The site posed a problem of mixed chemistry: a binder had to cover exposed aliphatic side chains on a helix and a nearby loop while accommodating the arginines, lysines and aspartate scattered among them. Burying nonpolar surface is generally favorable, but burying a charge without a partner is costly. The target was a bacterial thioesterase domain-containing protein, and the binder was an antibody Fv.

Target sequence: MSSPLGGRLEYDLQKIVEGWGGERQRPEALIVGFHTQGTLPPLYWCCQGRDELLPLVELMGVERPIYAMRSLSQLVKRPQRDNPALAARYVDEILQLQPEGPYYVGGFSEGGRIAHH

Starting Fv: VH: EVQLVQSGAEVKKPGESLKISCKGSGYRFDWFSIGWVRQMPGKGLEWMGVIYPEDSYTRYSPSFQGQVTISADKSISTAYLQWSSLKASDTAMYYCAREDDIDLPELDYEDIDVWGKGTTVTVSS VL: QSVLTQPPSASGTPGQRVTISCSGSSSNIGGNYVYWYQQLPGTAPKLFIYRNNQRPSGVPDRFSGSKSGTSASLAISGLRSEDEADYYCAARDSSLEVSVFGTGTKVTVL

Predicted structure:
């Protein structure tokens, strides 16, 4: 099991996604949902920020749930430690939302690797 | 006020051990990494390594791996740089600097660019 | 190897524009933010540019930064005598998980 996120990284990510306005499954969740009552297969989207995310949510329509998370590509100081820890956290949150695949993932290059687990 | 206070100047002989310190105050010490920077007389800045006090995760630049030990005691908000056997070529100014663990552009970070004033180490026979 | 390359010196007369290049690799500048530091003699370095092109409060707007590919540049417009100092670029290196400094550039005001 990957090491947990550092306290600063988790705190900062929570503050960022709180500003995106979506639904969270629990107060500490790092993934936020939009149009969660939609009946189409959900899309898991890793993005750089709110300005990218909100237009996408509007364009995709209310029938497709969108679960969004913050990409840290190129932004972490210790990617050998933090990248696996964040990926494990995102995988855990996705599995709580959707226990079995298939998973439809987009946004960042690291997201494609999550789709095959 | 956010600051890093370094221990005083050192005059040593080759072969002696030395441990210098960097004490942080005015912020959550365990939320930020501490880096050590060497500057030999008349030369440029050299990054030596970094420690994350929260979990003691430590990385060294290749030319310093095995040459020094970086450590921290978060209970007293202090980072250390240590030599087991000094050489004359260790004569330099040594700075500690606080780095953000995360540089996310969505957030504002106060009190960036925090450096100690430096510790002069002189090693002569 | 883990060092960013800068010209050793640059000079100009008061009022001129001086630029300083900084060359790295995909593991540092190519994938990470660039920082620029000014160092006056006998003092700790001072941050002049962060996140490629941002200035901390108190740094004059005649200092600007840019990044393209694996290279970065610091520009000083309207050069003044107080700008005479050593300048260093820096970036995190994702492979090493430590920062690296540039070789340094001494700016001389003629």
């Amino acid at each position: 099991m990957s090491s947990p996120l550092g306290g600063r990284l988790e705190y900062d990510l929570q503050k960022i996604v709180e500003g995106w306005g979506g639904e969270r499954q629990r107060p500490e969740a790092l993934i936020v949902g939009f149009h969660t009552q939609g009946t189409l297969p959900p899309l898991y989207w890793c993005c750089q920020g709110r300005d990218e995310l909100l237009p996408l949510v509007e364009l995709m329509g209310v029938e497709r749930p969108i679960y969004a998370m913050r990409s840290l590509s190129q932004l972490v100081k210790r990617p050998q430690r933090d990248n696996p820890a964040l990926a494990a956290r995102y995988v855990d949150e996705i599995l709580q939302l959707q226990p079995e695949g298939p998973y439809y993932v987009g946004g960042f290059s690291e997201g494609g690797r999550i789709a095959h687990h | 006020e956010v600051q890093l206070v370094q221990s005083g100047a050192e005059v040593k002989k080759p072969g002696e051990s030395l441990k210098i310190s960097c004490k942080g105050s005015g912020y959550r010490f365990d939320w930020f990494s501490i880096g050590w920077v060497r500057q030999m007389p008349g030369k440029g800045l050299e990054w030596m390594g970094v420690i994350y006090p929260e979990d003691s995760y430590t990385r060294y630049s290749p030319s310093f791996q095995g040459q020094v030990t970086i450590s921290a005691d978060k209970s007293i908000s202090t980072a250390y740089l240590q030599w087991s056997s000094l050489k004359a070529s260790d004569t330099a100014m040594y700075y500690c600097a606080r780095e953000d663990d995360i540089d996310l552009p969505e957030l504002d970070y106060e009190d960036i660019d925090v450096w100690g004033k430096g510790t002069t180490v002189t090693v002569s026979s | 190897q883990s060092v960013l390359t800068q010209p050793p010196s640059a000079s100009g007369t008061p009022g001129q524009r001086v630029t300083i290049s900084c060359s790295g690799s995909s593991s540092n500048i190519g994938g990470n933010y660039v920082y620029w530091y000014q160092q006056l003699p006998g003092t700790a370095p001072k941050l002049f540019i962060y996140r490629n092109n941002q200035r901390p409060s108190g740094v004059p707007d005649r200092f600007s930064g840019s990044k393209s590919g694996t290279s970065a540049s610091l520009a000083i417009s309207g050069l003044r005598s107080e700008d005479e100092a050593d300048y260093y670029c820096a970036a995190r290196d994702s492979s090493l998980e430590v920062s690296v400094f540039g070789t340094g550039t001494k700016v001389t005001v003629l």

All structures and binding outcomes here came from computation, and none was measured. Numbering runs sequentially along each chain, not by an antibody scheme. Binder residues carry VH or VL, and residues without a chain label belong to the target. Each mutant was built on and compared with the reference, the best design up to that point.

## Mutant 1

VH p.Ile102Val with VL p.Arg92Trp came out ahead of the starting Fv in the prediction. In CDR-L3, VL Arg92 had held a positive charge close to Lys77, whereas tryptophan packed against that lysine without the repulsion. In CDR-H3, VH Val102 kept the isoleucine's contact with Leu9 and also reached Val76. Relief of the charge conflict was a plausible cause, though the substitutions were not tested separately. This mutant became the reference.

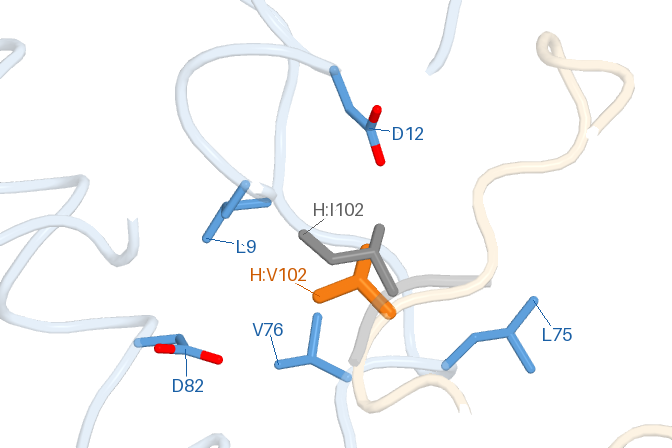
VH p.Ile102Val near Leu9, Leu75 and Val76, with the old side chain gray, the new one orange and target residues blue. Dashes in these pictures mark polar contacts in a single prediction; the discussion ignores those that don't recur across predictions.

## Mutant 2

Combining VH p.Tyr52Asn and VH p.Glu106Lys gave a poorer predicted binder. VH Glu106 had packed on Ile16 and formed a salt bridge with Arg70; lysine, carrying the same charge as that arginine, found no lasting partner. In CDR-H2, VH Asn52 touched Arg81 in place of the tyrosine's Arg78. The binder also shifted on the target, which made the cost hard to assign. Both substitutions were dropped.

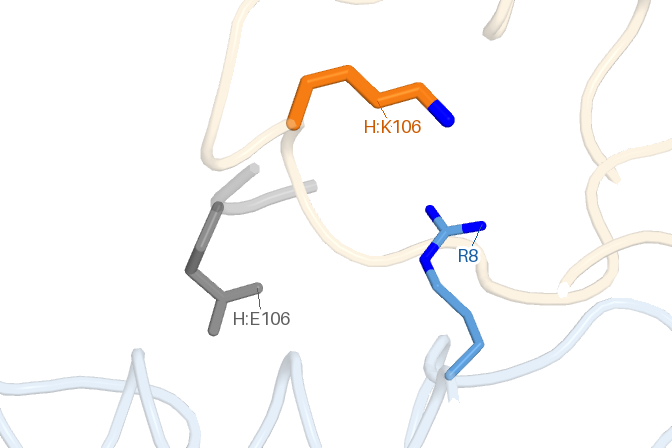
VH p.Glu106Lys with Arg8 drawn and the old binder laid onto the new pose.

## Mutant 3

With VH p.Asp103Gln and VH p.Leu104Phe, the Fv was predicted to bind more tightly. VH Leu104 had rested on Ile16 in the reference, but phenylalanine extended across Leu9, Asp12, Leu13, Ile16, Arg70, Leu72 and Ser73, apparently filling a largely nonpolar pocket. VH Asp103 had only grazed Leu75. The neutral glutamine packed on Leu9 and Val76, hydrogen-bonded to Asp12, and used its backbone to bond with Ser73. Both substitutions were carried forward.

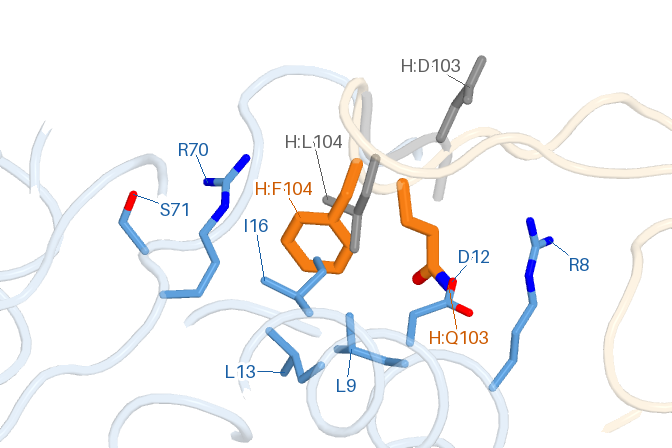
VH p.Leu104Phe and VH p.Asp103Gln beside Leu9, Asp12, Leu13, Ile16 and Arg70.

## Mutant 4

VH p.Asp101Glu plus VH p.Phe104Arg fell far behind in the prediction. VH Arg104 gave up the ring's contacts, lying instead against Gln74 and Leu75 and bonding to the Gln48 backbone, with its charge near Arg70. VH Glu101 packed on Arg8 but lacked the aspartate's salt bridge to Lys77. An emptied pocket and a new repulsion probably both contributed. The reference stood.

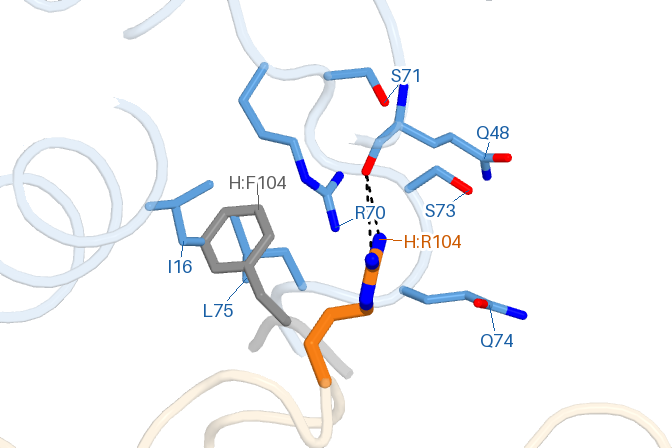
VH p.Phe104Arg among Gln48, Arg70, Gln74 and Leu75.

## Mutant 5

Predicted binding was essentially unchanged by VH p.Glu99Asp and VH p.Phe104Trp. Tryptophan covered the same target residues as phenylalanine, and the shorter acid at VH 99 still paired with Lys77. The pocket thus seemed to accept a larger aromatic ring, with no evident benefit. Neither substitution was kept.

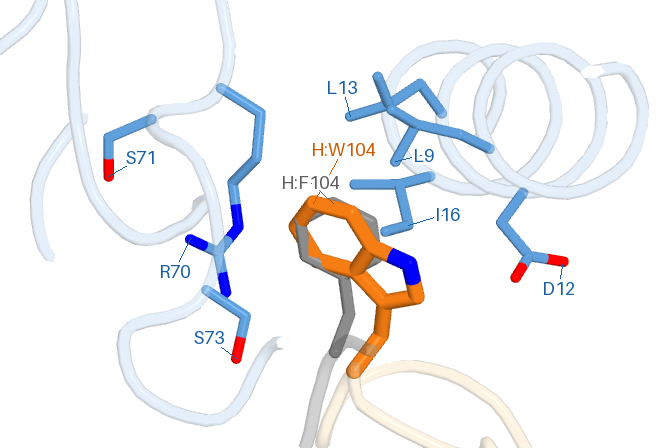
VH p.Phe104Trp with Leu9, Asp12, Leu13, Ile16 and Arg70.

## Mutant 6

The mutant carrying VH p.Phe32Gly and VH p.Tyr109Phe was expected to be a weaker binder. Both original rings had packed on Arg8, and VH Tyr109 had also hydrogen-bonded to Asp12. Neither replacement held a stable contact with the target. Glycine removed one ring outright, and the missing hydroxyl may have left the other unanchored. The reference was retained.

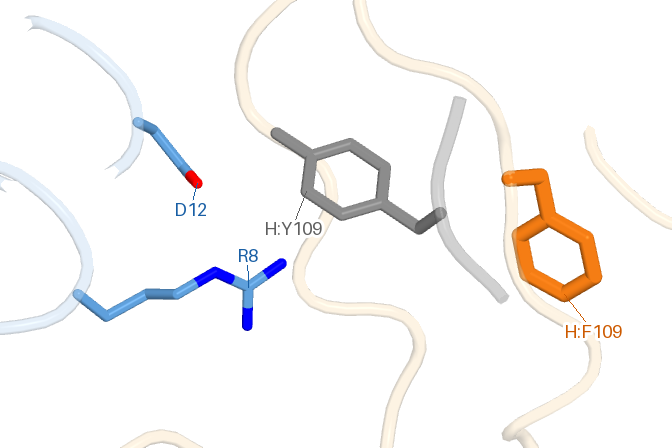
VH p.Tyr109Phe next to Arg8 and Asp12.

## Mutant 7

VH p.Trp31Gln together with VH p.Pro105Tyr was predicted to bind more weakly. In CDR-H1, VH Trp31 had spread over Gly7, Arg8 and Tyr11, of which glutamine retained only Arg8. VH Pro105 had packed on Leu75, while tyrosine merely brushed Gln48, Gly49 and Arg70. Lost packing at either position could have explained the result, and the pair was discarded.

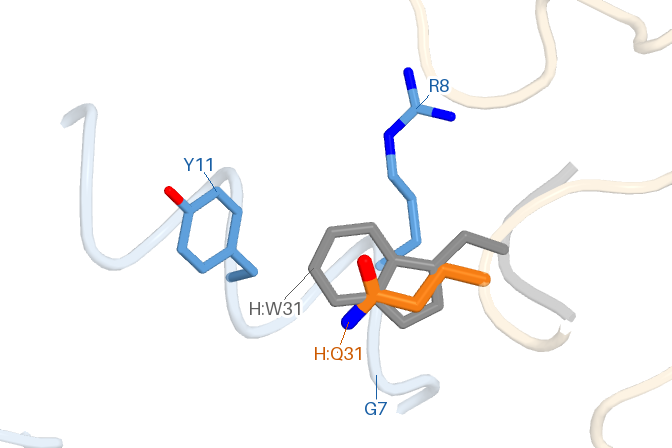
VH p.Trp31Gln facing Gly7, Arg8 and Tyr11.

## Mutant 8

VH p.Leu107Phe and VL p.Trp92Tyr came out about level with the reference in the prediction. VH Phe107 added Lys15 to the leucine's contacts with Asp12 and Ile16. VL Tyr92 still packed on Lys77 and gained a hydrogen bond to its backbone. Both positions appeared to tolerate these uncharged alternatives, but the extra contacts brought no net gain, so the reference stayed.

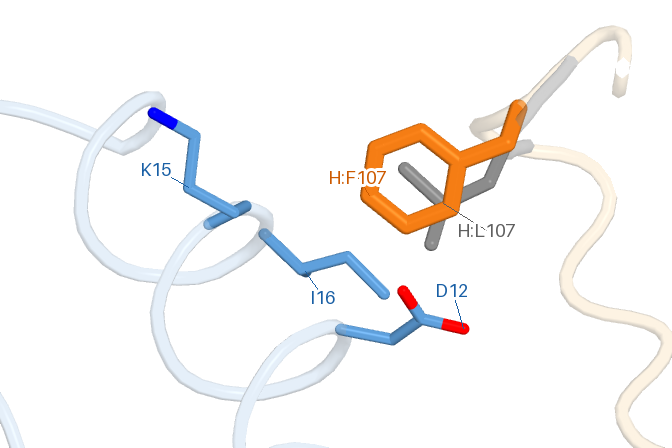
VH p.Leu107Phe alongside Asp12, Lys15 and Ile16.

## Mutant 9

A poorer predicted binder resulted from VH p.Gln103Met and VH p.Phe104Val. Valine touched only Leu75 and was presumably too short to reach the pocket that the ring had occupied. Methionine packed on Val76 and Lys77, but the glutamine's hydrogen bonds to Asp12 and Ser73 were gone. Both replacements were hydrophobic, suggesting that this property alone was insufficient. Neither was adopted.

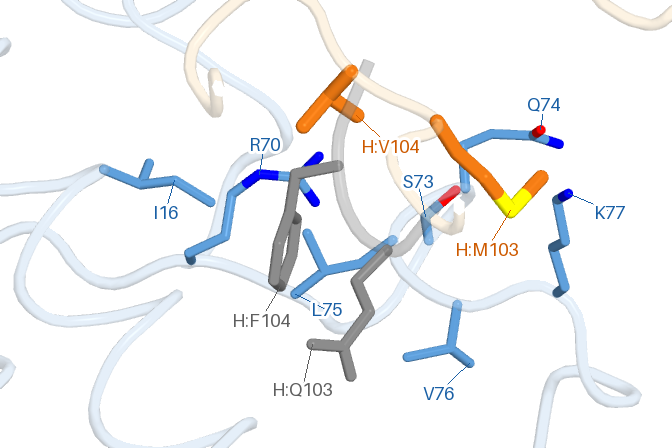
VH p.Phe104Val and VH p.Gln103Met near Leu75, Val76 and Lys77.

## Mutant 10

After VH p.Trp31Tyr and VH p.Tyr57Arg, the Fv was expected to be a much weaker binder. VH Tyr31 preserved the packing on Gly7, Arg8 and Tyr11. VH Arg57, however, replaced a ring lying against Arg78 with a like charge, and the salt bridge from VH Glu54 to Arg81 disappeared. The contacts pointed to the arginine as the likelier cause. The reference did not change.

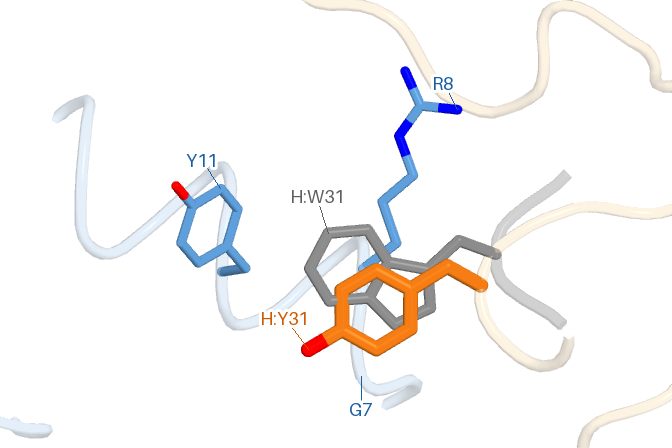
VH p.Trp31Tyr against Gly7, Arg8 and Tyr11.

## Mutant 11

VH p.Tyr57Ser paired with VH p.Phe104Gly came out behind in the prediction. Serine scarcely reached Arg78, and glycine traded all the ring's packing for a main-chain hydrogen bond with Leu75. VH Asp55 lost its salt bridges to Arg78 and Arg81. New ones, from VH Asp100 to Arg8 and from VH Asp101 to Arg78, may have cushioned the loss. The mutant was set aside.

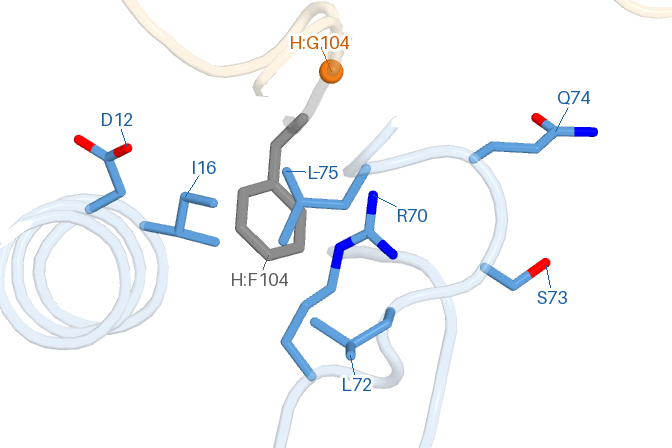
VH p.Phe104Gly with Ile16, Arg70, Leu72 and Leu75.

## Mutant 12

The prediction put VH p.Asp55Arg with VH p.Phe104Ile far behind the reference. VH Asp55 had paired with both Arg78 and Arg81. Arginine found Asp82 and the Leu5 backbone, but placed a positive charge beside Arg81. VH Ile104 reached only Ile16 and Leu75, and the binder moved on the target. The new salt bridge evidently could not offset these changes, and neither substitution was retained.

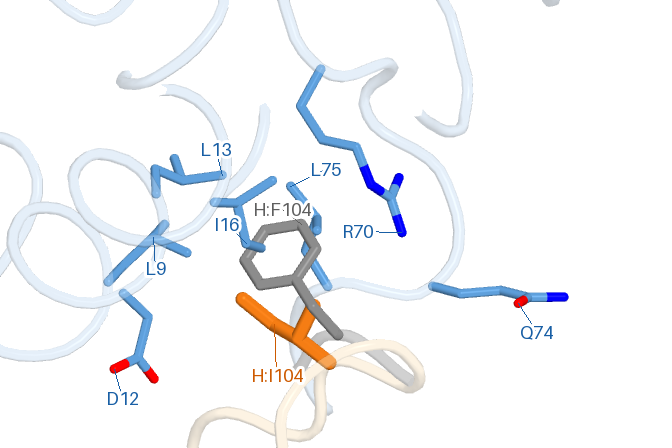
VH p.Phe104Ile near Ile16, Arg70 and Leu75.

## Mutant 13

VH p.Phe104Leu and VH p.Leu107Phe made a poorer predicted binder. Back at VH 104, leucine again touched only Ile16, while VH Phe107 packed on Asp12, Lys15 and Ile16. Because the latter substitution had appeared harmless in mutant 8, the loss probably arose at VH 104. A ring elsewhere in the loop seemed no replacement for one in the pocket. The reference held.

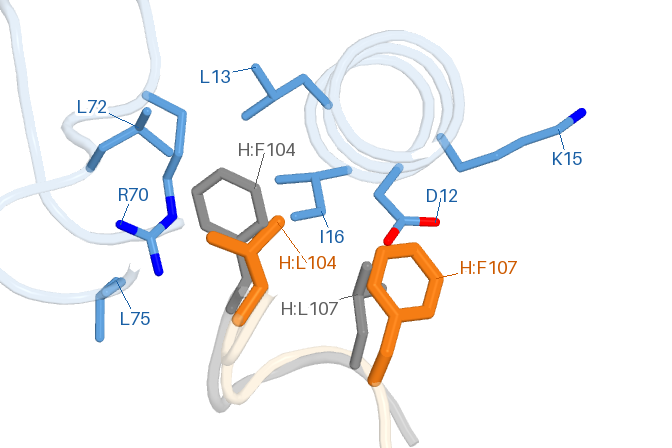
VH p.Phe104Leu and VH p.Leu107Phe around Asp12, Lys15 and Ile16.

## Mutant 14

With VH p.Phe104Val and VL p.Trp92Arg, the Fv was predicted to bind far more weakly. Valine contacted just Ile16 and Leu75, and the restored VL Arg92 again sat close to the charge of Lys77. The drop exceeded that of mutant 9, which shared the valine. This was consistent with a penalty for the arginine, although the two also differed at VH 103. Both substitutions were rejected.

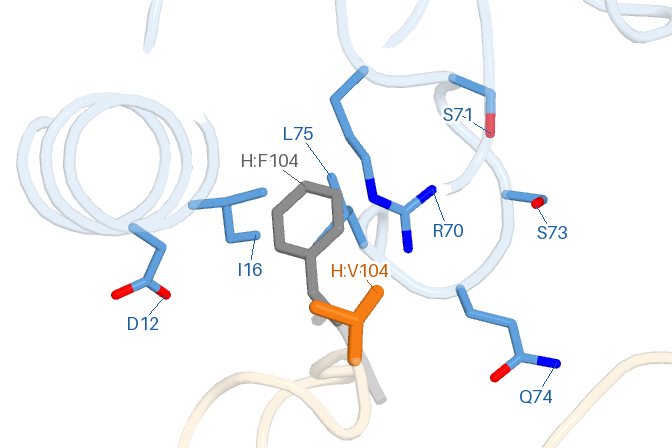
VH p.Phe104Val beside Ile16, Arg70 and Leu75.

## Mutant 15

VH p.Trp31Glu combined with VH p.Phe104Ala was a much poorer predicted binder. Alanine made only glancing contact with Ile16, Gln74 and Leu75. VH Glu31 packed on Arg8 without forming a salt bridge, and lost Gly7 and Tyr11. A complementary charge thus seemed unable to make up for the removal of both aromatic surfaces. The reference remained in place.

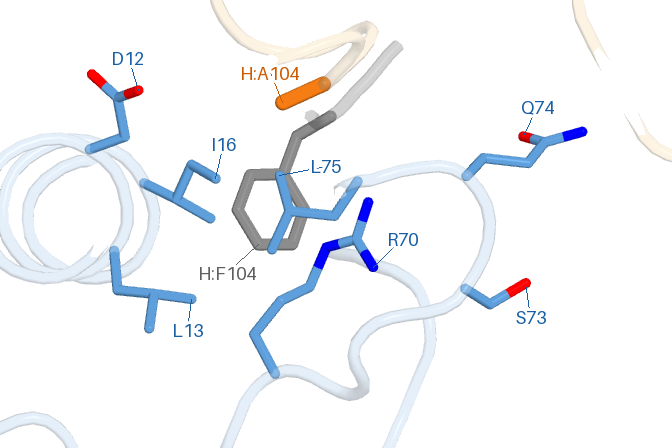
VH p.Phe104Ala with Ile16, Gln74 and Leu75.

## Mutant 16

VH p.Tyr52Phe and VH p.Asp101Val yielded a better predicted binder. VH Phe52 kept the tyrosine's packing on Arg78 and added Lys77. VH Val101 gave up the aspartate's salt bridge to Lys77, but packed on Arg8 and formed a main-chain hydrogen bond with Lys77. Nearby, VH Asp100 gained a salt bridge to Arg8, and VH Val102 settled against Leu9 and Val76. Shedding polar groups may have let the loops sit more snugly. This mutant became the reference.

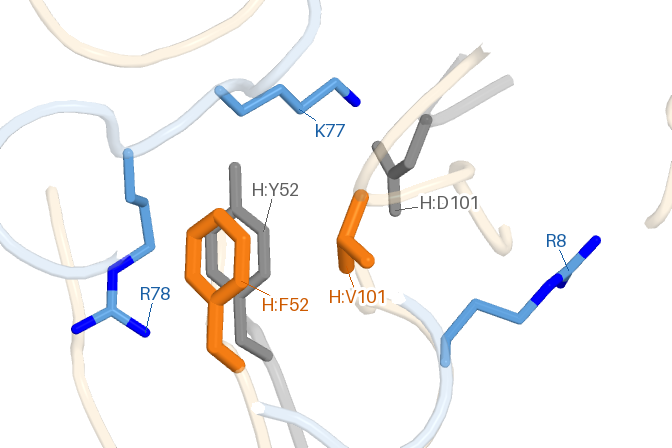
VH p.Asp101Val and VH p.Tyr52Phe with Arg8, Lys77 and Arg78.

## Mutant 17

The Fv bearing VH p.Leu107Asp and VL p.Val98Ile was expected to be a weaker binder. VH Asp107 formed a salt bridge with Arg8, but lost the leucine's packing on Asp12 and Ile16 and brought a negative charge near Asp12. VL 98 made no persistent target contact as either residue, so the aspartate was the more likely cause. Neither substitution was carried forward.

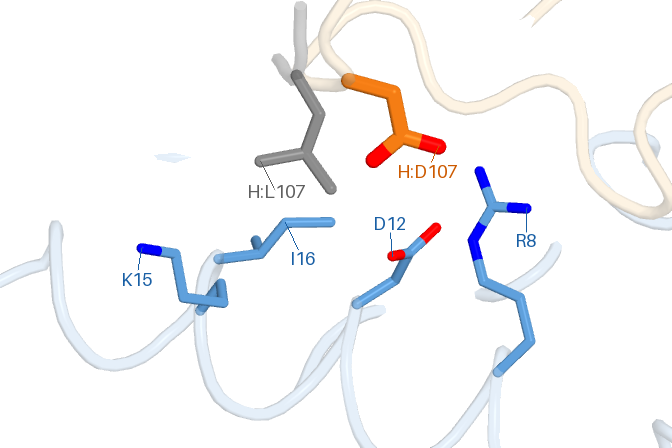
VH p.Leu107Asp among Arg8, Asp12, Lys15 and Ile16.

## The final design

Mutant 16 was the best overall, with a confidently modelled interface, and came out far ahead of the starting Fv in the prediction. It carried VH p.Tyr52Phe, p.Asp101Val, p.Ile102Val, p.Asp103Gln and p.Leu104Phe, along with VL p.Arg92Trp. VH Gln103 no longer showed a steady contact in this model, leaving its own contribution uncertain.

Final Fv: VH: EVQLVQSGAEVKKPGESLKISCKGSGYRFDWFSIGWVRQMPGKGLEWMGVIFPEDSYTRYSPSFQGQVTISADKSISTAYLQWSSLKASDTAMYYCAREDVVQFPELDYEDIDVWGKGTTVTVSS VL: QSVLTQPPSASGTPGQRVTISCSGSSSNIGGNYVYWYQQLPGTAPKLFIYRNNQRPSGVPDRFSGSKSGTSASLAISGLRSEDEADYYCAAWDSSLEVSVFGTGTKVTVL

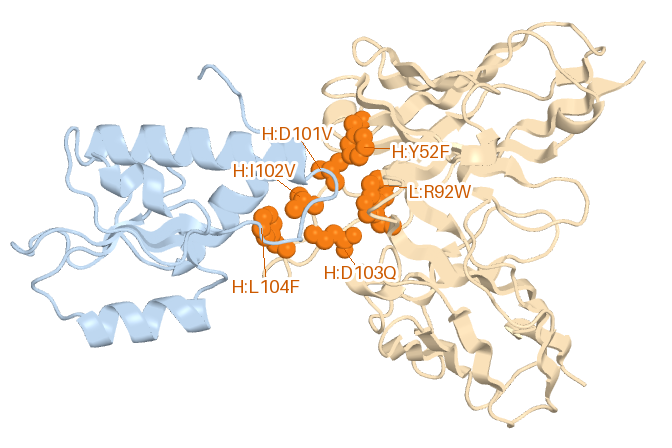
The final complex, with the target pale blue, the binder pale orange and side chains differing from the start as orange spheres.

## What the predictions favored

Substitutions always came in pairs, so preferences at single positions were inferred. The clearest was for an aromatic ring, phenylalanine or tryptophan, at VH 104, in the pocket formed by Leu9, Leu13, Ile16 and Leu72. Around it, the predictions favored nonpolar packing from VH Val101, VH Val102, VH Pro105 and leucine or phenylalanine at VH 107.

On the basic surface, they favored rings: VH Trp31, VH Phe32 and VH Tyr109 against Arg8, with that tyrosine also bonding to Asp12; VH Phe52 and VH Tyr57 against Arg78; and tryptophan or tyrosine at VL 92 against Lys77. Acids supplied the salt bridges, with VH Glu54 meeting Arg81, VH Asp55 meeting Arg78 and Arg81, VH Glu99 meeting Lys77, VH Asp100 meeting Arg8, and VH Glu106 meeting Arg70.

The predictions disfavored positive charge at VH 55, 57, 104 and 106 and at VL 92, small or aliphatic residues at VH 104, and an acid at VH 107 beside Asp12.